Designing a minibinder for large ribosomal subunit protein uL5 from the Parcubacteria group

Target sequence: MVNKKIPLSGNNYQKNTVQILQKELGIKNVSALPKVEKIVINIGLGRTLSDEKFLEVALRDMALITGQKLKTTLAKKSIANFKIREGMIIGAVATLRGKKMYDFISRLVNVALPRTRDFRGISLKSLDKRGNLTIGVKEHIVFPEIKSDEIKNIFGFGITITVKAKNKEEAAVLYKALAFPMQI

Starting binder sequence: DDEMYERLLEVAREHGYDDDEVRGAIRWFVAEFEESVEELGAESAAQLAAIRELFAQLFDGYVKELDED

Here is the predicted structure of the unmutated complex.
């Protein structure tokens, strides 16, 4: 027998997470629960330095994945050997909050992470001192917003999830409640 | 690359983060640096130092996003 499961998104995802946290931590006051603060997305120099067309595709694809335009990072100094001039785009960053953040987490957990196979799950060692988590995505195409028919430029990016939690242990309960894969 | 790692720790400390607060992010940036060095074909000490400073700039921007409310 297969139970009918509907992927959680938006308000239902956040609400379900709160209910799980209240039960797991024995805390009724929602303001006292750990919570996700924001997500910082980073794209580095790699392929973008060698191919300007690649950069345009990467920014377009990341805007699809995040639901917003990325803030570009411009070179402060020229580096003659690599044809980098002051003012050239060398990377991009986006900060996700609110509904876009939770929608991104849902797609990350339910679609992207299962496709990557490299992500072995979250343990206390995966978290930094404040409970923040950084995940590297090797191929952006694991996200459902990217259509596989026309995969021409594959790139990776970094995801940092920041949380407000008392300690790593509380943060781990939060990630579990968000349905992240957990490592024992 | 130990020099990239130490440079990123310096940036983090300038923003008030200790070693354990950003270790995962630093390791990701070091990995990206190493891939970029390979892709760009950087070999000389001067070339590596220049790329390290670019990655220090990128990481500084990342840490500023961490601080922003």
């Amino acid at each position: 027998m297969v139970n009918k499961k509907i992927p959680l998104s938006g308000n239902n995802y956040q609400k379900n997470t709160v209910q799980i946290l209240q039960k797991e931590l024995g805390i009724k006051n929602v303001s006292a629960l750990p919570k996700v603060e924001k997500i910082v997305i980073n794209i580095g120099l790699g392929r973008t330095l060698s191919d300007e067309k690649f950069l345009e595709v990467a920014l377009r694809d990341m805007a699809l994945i995040t639901g917003q335009k990325l803030k570009t990072t411009l070179a402060k100094k020229s580096i003659a050997n690599f044809k980098i001039r002051e003012g050239m785009i060398i990377g991009a960053v986006a900060t996700l909050r609110g509904k876009k953040m939770y929608d991104f987490i849902s797609r990350l957990v339910n679609v992207a992470l299962p496709r990557t196979r490299d992500f072995r799950g979250i343990s206390l060692k995966s978290l930094d001192k404040r409970g923040n988590l950084t995940i590297g995505v090797k191929e952006h195409i694991v996200f459902p917003e990217i259509k596989s028919d026309e995969i021409k430029n594959i790139f990776g990016f970094g995801i940092t999830i920041t949380v407000k939690a008392k300690n790593k242990e509380e943060a781990a309960v939060l990630y579990k409640a968000l349905a992240f894969p957990m490592q024992i | 690359d130990d020099e990239m790692y130490e440079r990123l720790l310096e940036v983090a400390r300038e923003h008030g983060y200790d070693d354990d607060e950003v270790r995962g992010a630093i390791r990701w940036f070091v990995a990206e640096f190493e891939e970029s060095v390979e892709e760009l074909g950087a070999e000389s000490a001067a070339q590596l130092a220049a790329i390290r400073e670019l990655f220090a700039q990128l990481f500084d921007g990342y840490v500023k996003e961490l601080d922003e409310d």

All structures and outcomes here were computed by structure prediction, not measured, and real binding may differ.

1. The first candidate, carrying F55R, L58K and Y62S, was predicted to bind far more weakly than the starting design, which remained the parent sequence. In binder helix 3, F55 and L58 had packed against target L45, with L58 also reaching target T73 and I90. Y62 had covered target V40, N42 and T160. No reliable complex emerged, probably because charges and a small serine suited this largely nonpolar surface poorly.

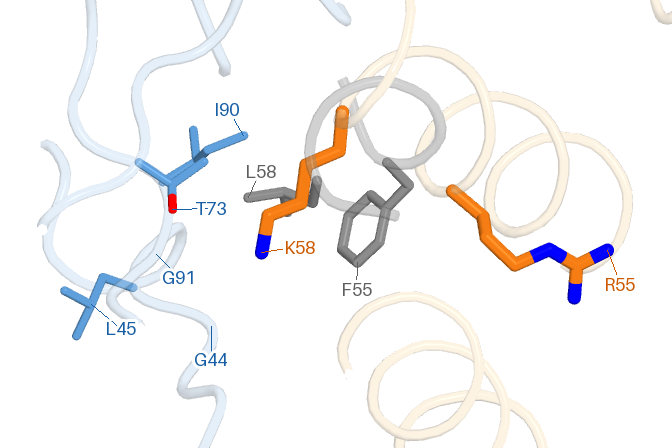
Binder substitutions L58K and F55R near target L45, T73 and I90, with old side chains gray, new ones orange and target residues blue. These views use one predicted model apiece and draw its polar contacts as dashes; the discussion ignores those that don't recur across predictions.

2. Together, A42P and I51Y were expected to reduce affinity. Binder A42, in a loop, and I51, in helix 3, had both rested on target F82. The tyrosine kept that contact, but the proline did not, and binder L40 also left F82. A stiffer loop or a bulkier ring may have disturbed the packing around this aromatic residue.

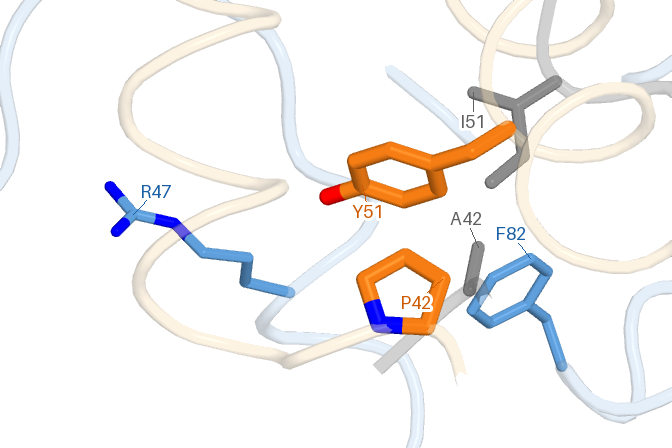
Binder substitutions I51Y and A42P beside target R47 and F82.

3. With S36A, E39R and Y62H, the binder was predicted to bind more tightly, and this candidate became the parent sequence. H62 retained the tyrosine's packing on target V40 and hydrogen bond to T160, and added a hydrogen bond to N42, suggesting that a smaller polar ring suited these strands. In helix 2, A36 lost serine's bond to the target G46 backbone, and R39 lay against target R47 despite their like charges. Nearby, binder E32 gained a bond to the target L45 backbone. No substitution could be credited alone.

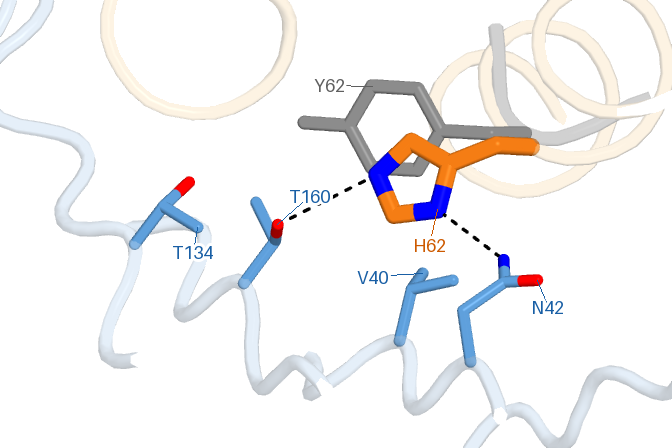
Binder substitution Y62H among target V40, N42, T134 and T160.

4. Combining E32Y, L40F and E68K was expected to reduce affinity. In helix 2, Y32 bonded to the backbone of target G44 instead of L45, while F40 kept target F82 but exchanged L49 for G46. In the binder's tail, K68 preserved the backbone bonds to target K38 and R97 but brought positive charge close to K71. Repulsion or the altered packing could have been responsible.

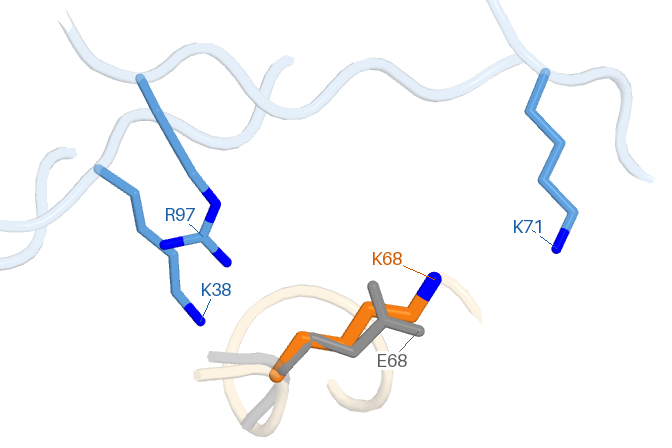
Binder substitution E68K near target K38, K71 and R97.

5. The candidate with L40Y and H62R was predicted to bind much more weakly, and its placement was uncertain. Binder L40 had packed against target L49 and F82, a greasy patch with little obvious use for a hydroxyl. A long, charged arginine may also have been unable to reproduce the compact hydrogen bonding of H62 to target N42 and T160.

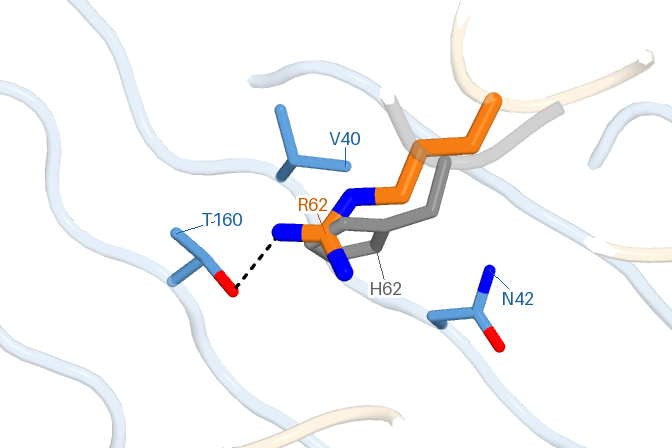
Binder substitution H62R beside target V40, N42 and T160.

6. L40A and E65K were expected to reduce affinity sharply, and no dependable binding arrangement was found. Binder E65, in helix 3, had formed a salt bridge with target K71, bonded to T95 and packed on V40 and V93. Reversing its charge plausibly turned attraction into repulsion, while alanine at binder position 40 offered less surface to target L49 and F82.

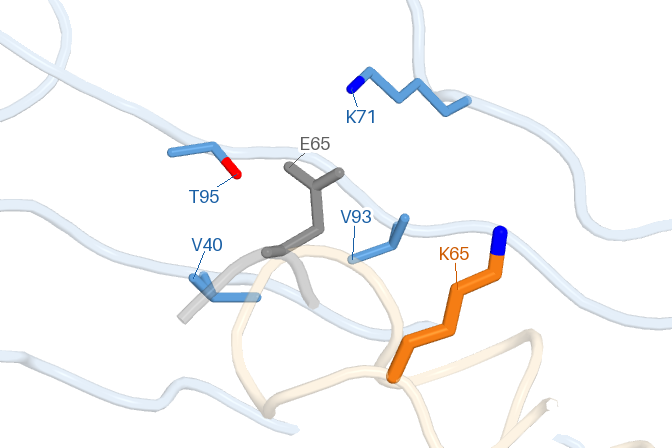
Binder substitution E65K, overlaid on the earlier design's pose, near target V40, K71, V93 and T95.

7. For D20P with L40F, the prediction was far weaker binding, with no well-defined complex. Binder D20, early in helix 2, had packed on target K129 and shared a backbone hydrogen bond with it. Proline restricts the backbone and lacks an amide hydrogen, so it may have upset this pairing. L40F had also appeared in candidate 4 and could have contributed.

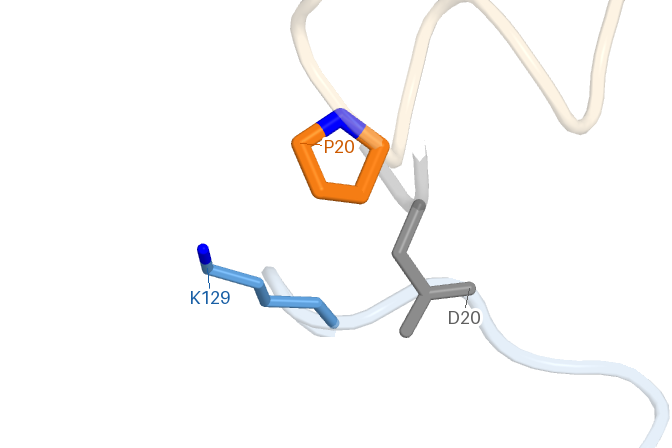
Binder substitution D20P, overlaid on the earlier design's pose, beside target K129.

8. Introducing G24N and E65Y was expected to reduce affinity greatly, leaving the binder without a trustworthy position. Binder G24, in helix 2, had only grazed target T134, and there may have been little room for a side chain. Tyrosine at position 65, like lysine before it, removed the negative charge that had paired with target K71.

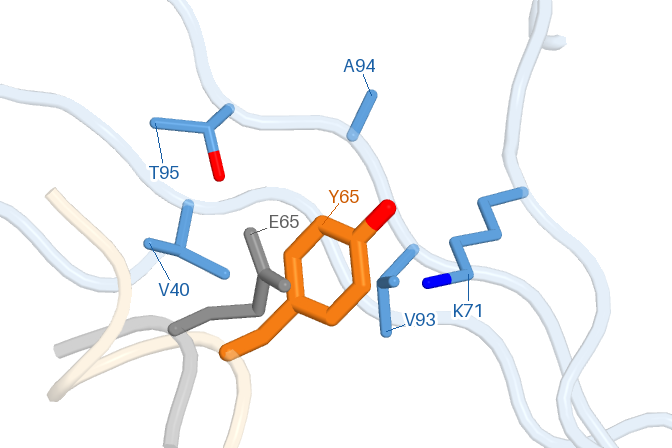
Binder substitution E65Y among target V40, K71, V93, A94 and T95.

9. A candidate bearing E32A, L40N and A42S was predicted to bind much more weakly. Binder A32 could not maintain glutamate's bond to the target L45 backbone. N40 gained a hydrogen bond to target S50 but gave up packing on L49 and F82, and binder S42 and Q47 also lost F82. The new polar bond apparently did not make up for these losses.

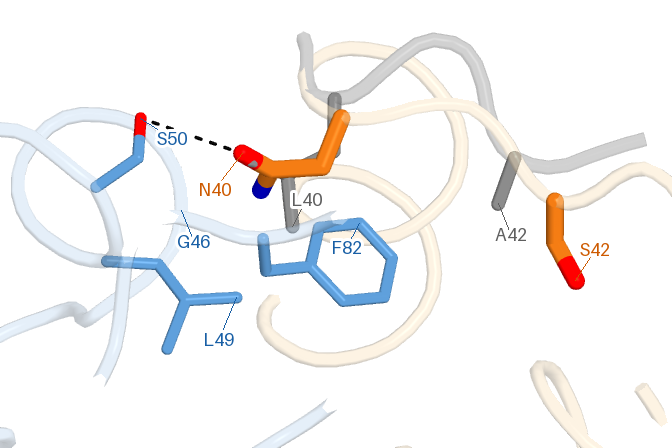
Binder substitutions L40N and A42S near target G46, L49, S50 and F82.

10. D20N and L66E were together expected to reduce affinity severely, and the complex could not be modelled with confidence. Binder L66, late in helix 3, had packed on target V40 and T160, where a carboxylate would probably be costly to bury. N20 could in principle keep the backbone bond to target K129, but it removed a negative charge beside that lysine.

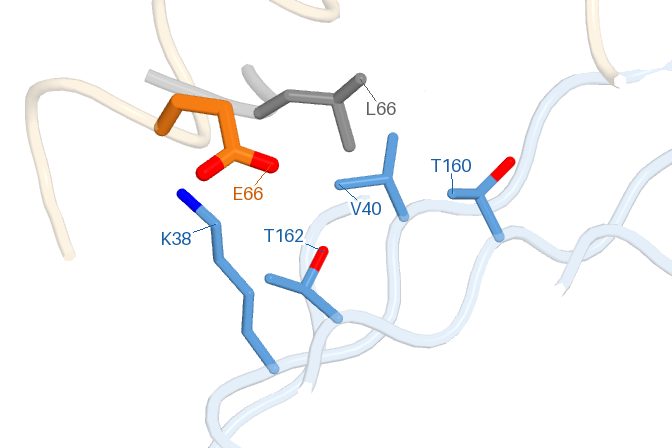
Binder substitution L66E, overlaid on the earlier design's pose, near target K38, V40, T160 and T162.

11. The set A25P, R39Y and D69N was predicted to bind far more weakly, again without a settled pose. Binder A25 had made a backbone hydrogen bond to target T134, and proline within helix 2 probably distorted that segment. The other substitutions removed like-charge pairings, binder R39 with target R47 and binder D69 with target E37, but any benefit was hidden.

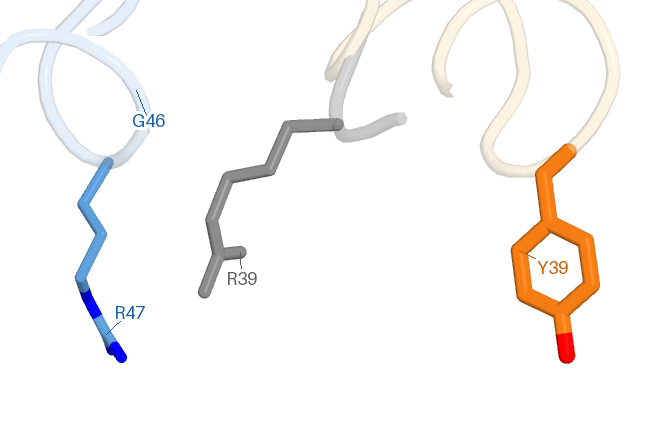
Binder substitution R39Y, overlaid on the earlier design's pose, beside target G46 and R47.

12. With E32T, A36L and L58V, a large reduction in affinity was expected, and no convincing complex formed. Threonine was probably too short to replace binder E32 at the target L45 backbone, and valine too short to span target L45, T73 and I90 as L58 had. Leucine at position 36 may have crowded target G46 and L49, which alanine had just brushed.

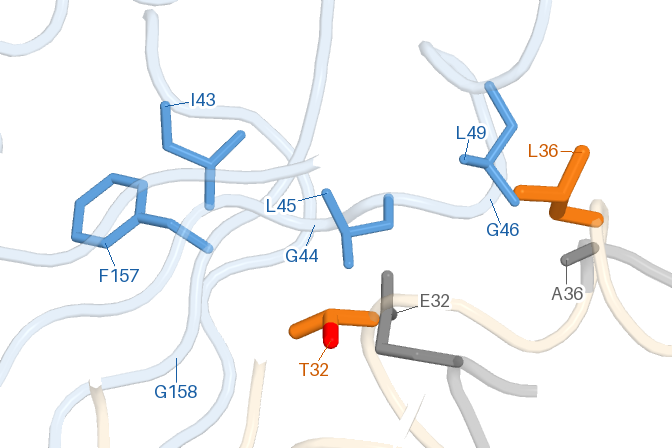
Binder substitutions E32T and A36L, overlaid on the earlier design's pose, near target G44, L45, G46 and L49.

13. D18E and A46E were expected to enhance affinity, and both were carried into the new parent sequence. Neither glutamate touched the target steadily: E18, in a loop, lost aspartate's salt bridge to target K129, and position 46, in helix 3, had no stable partner before or after. Elsewhere, binder R39 gained a bond to the target L49 backbone and eased its like-charge approach to R47, while binder Q57 and H62 gained packing on target T73 and T160, respectively. Any benefit seemed indirect, since contacts at the substituted positions did not explain it.

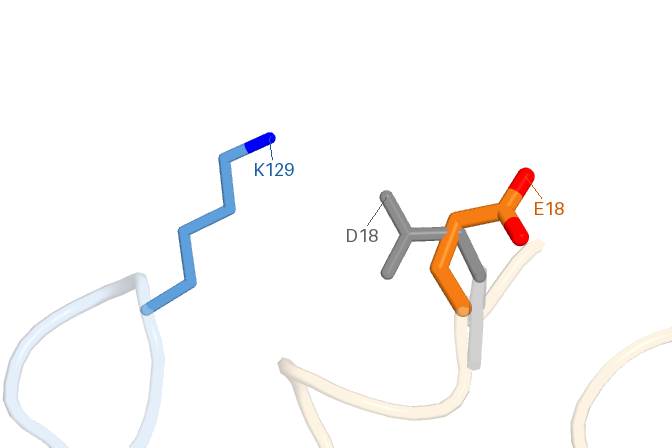
Binder substitution D18E beside target K129.

14. The pair G24V and E32M was predicted to bind much more weakly than the new parent sequence. Binder V24 added packing on target D128 and T134, but neighbouring A25 lost its bond to T134, and binder W28 left target N42 and G44. M32 lacked glutamate's hydrogen bonds to the target L45 and G46 backbone. Added bulk may have displaced helix 2 just as it lost a polar anchor.

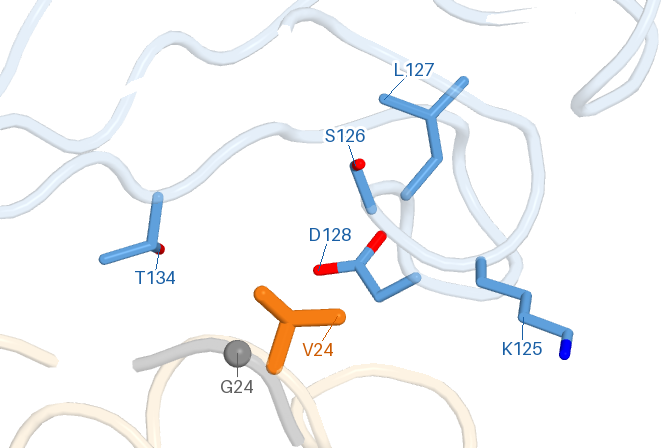
Binder substitution G24V near target D128 and T134.

15. A25L, F29R and E35R, all in helix 2, were expected to reduce affinity substantially. Binder L25 lost the backbone bond to target T134, and R29 replaced aromatic packing on target N42 with a hydrogen bond. R35 lost glutamate's salt bridge to target R47 and its packing on G46. Binder E32 also lost contact with target G44 and L45, suggesting that the helix had shifted.

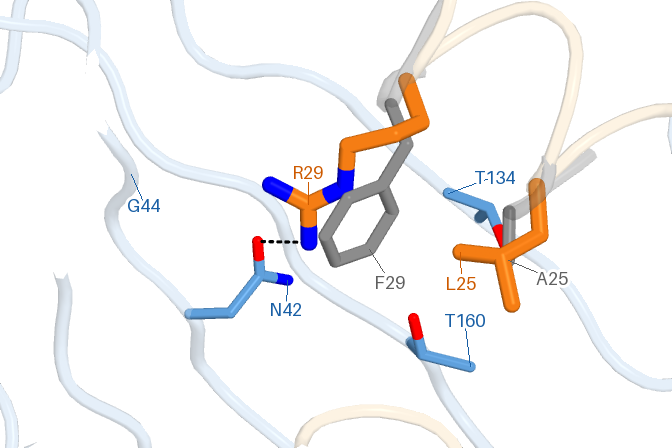
Binder substitutions A25L and F29R near target N42, G44, T134 and T160.

16. V22I, A50Q and E68A left predicted affinity essentially unchanged, and the parent sequence was retained. Binder I22 skimmed target D128 as valine had, and Q50 packed on target I79 as alanine had. A68 kept the bonds to target K38 and R97, which came from the binder's backbone and so apparently did not need glutamate.

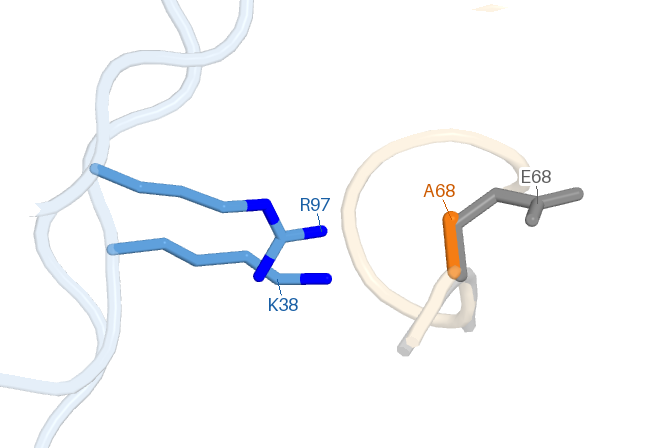
Binder substitution E68A beside target K38 and R97.

The best design was candidate 13, which carried D18E, S36A, E39R, A46E and Y62H. It had a confidently modelled interface and was predicted to bind far more tightly than the starting design.

Final binder sequence: DDEMYERLLEVAREHGYEDDEVRGAIRWFVAEFEEAVERLGAESAEQLAAIRELFAQLFDGHVKELDED

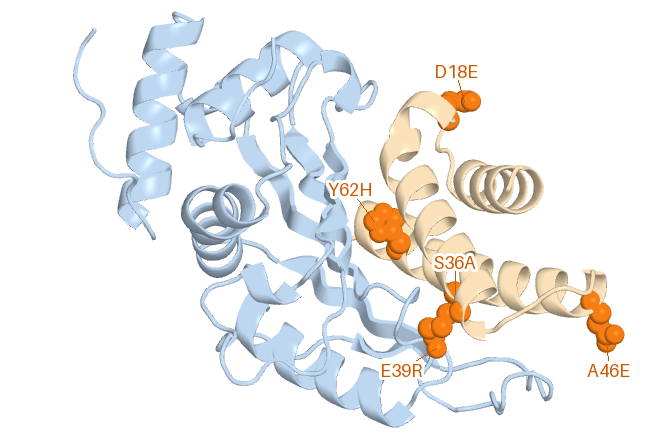
The final complex, with the target pale blue, the binder pale orange and side chains that differ from the start shown as orange spheres.

Because substitutions were always tested in groups, the preferences at individual positions remained inferences. The predictions favored nonpolar binder side chains over target L45, L49, F82 and I90, supplied by L40, I51, L54, F55 and L58. Every candidate that replaced L40 fared worse. Binder W28 and F29 provided aromatic packing around target N42, with small residues at 24 and 25 beside target T134.

The favored polar contacts were binder E32 with the target L45 and G46 backbone, E35 with target R47, H62 with target N42, and E65 with target K71 and T95. Backbone bonds from binder D20 and E68 held the two ends of the interface, while positions 22, 50 and 68 tolerated the changes tried together in candidate 16. The predictions argued against charges on the nonpolar patches, proline in helix 2, extra bulk near target T134, and loss of the acidic side chains at binder positions 32, 35 and 65.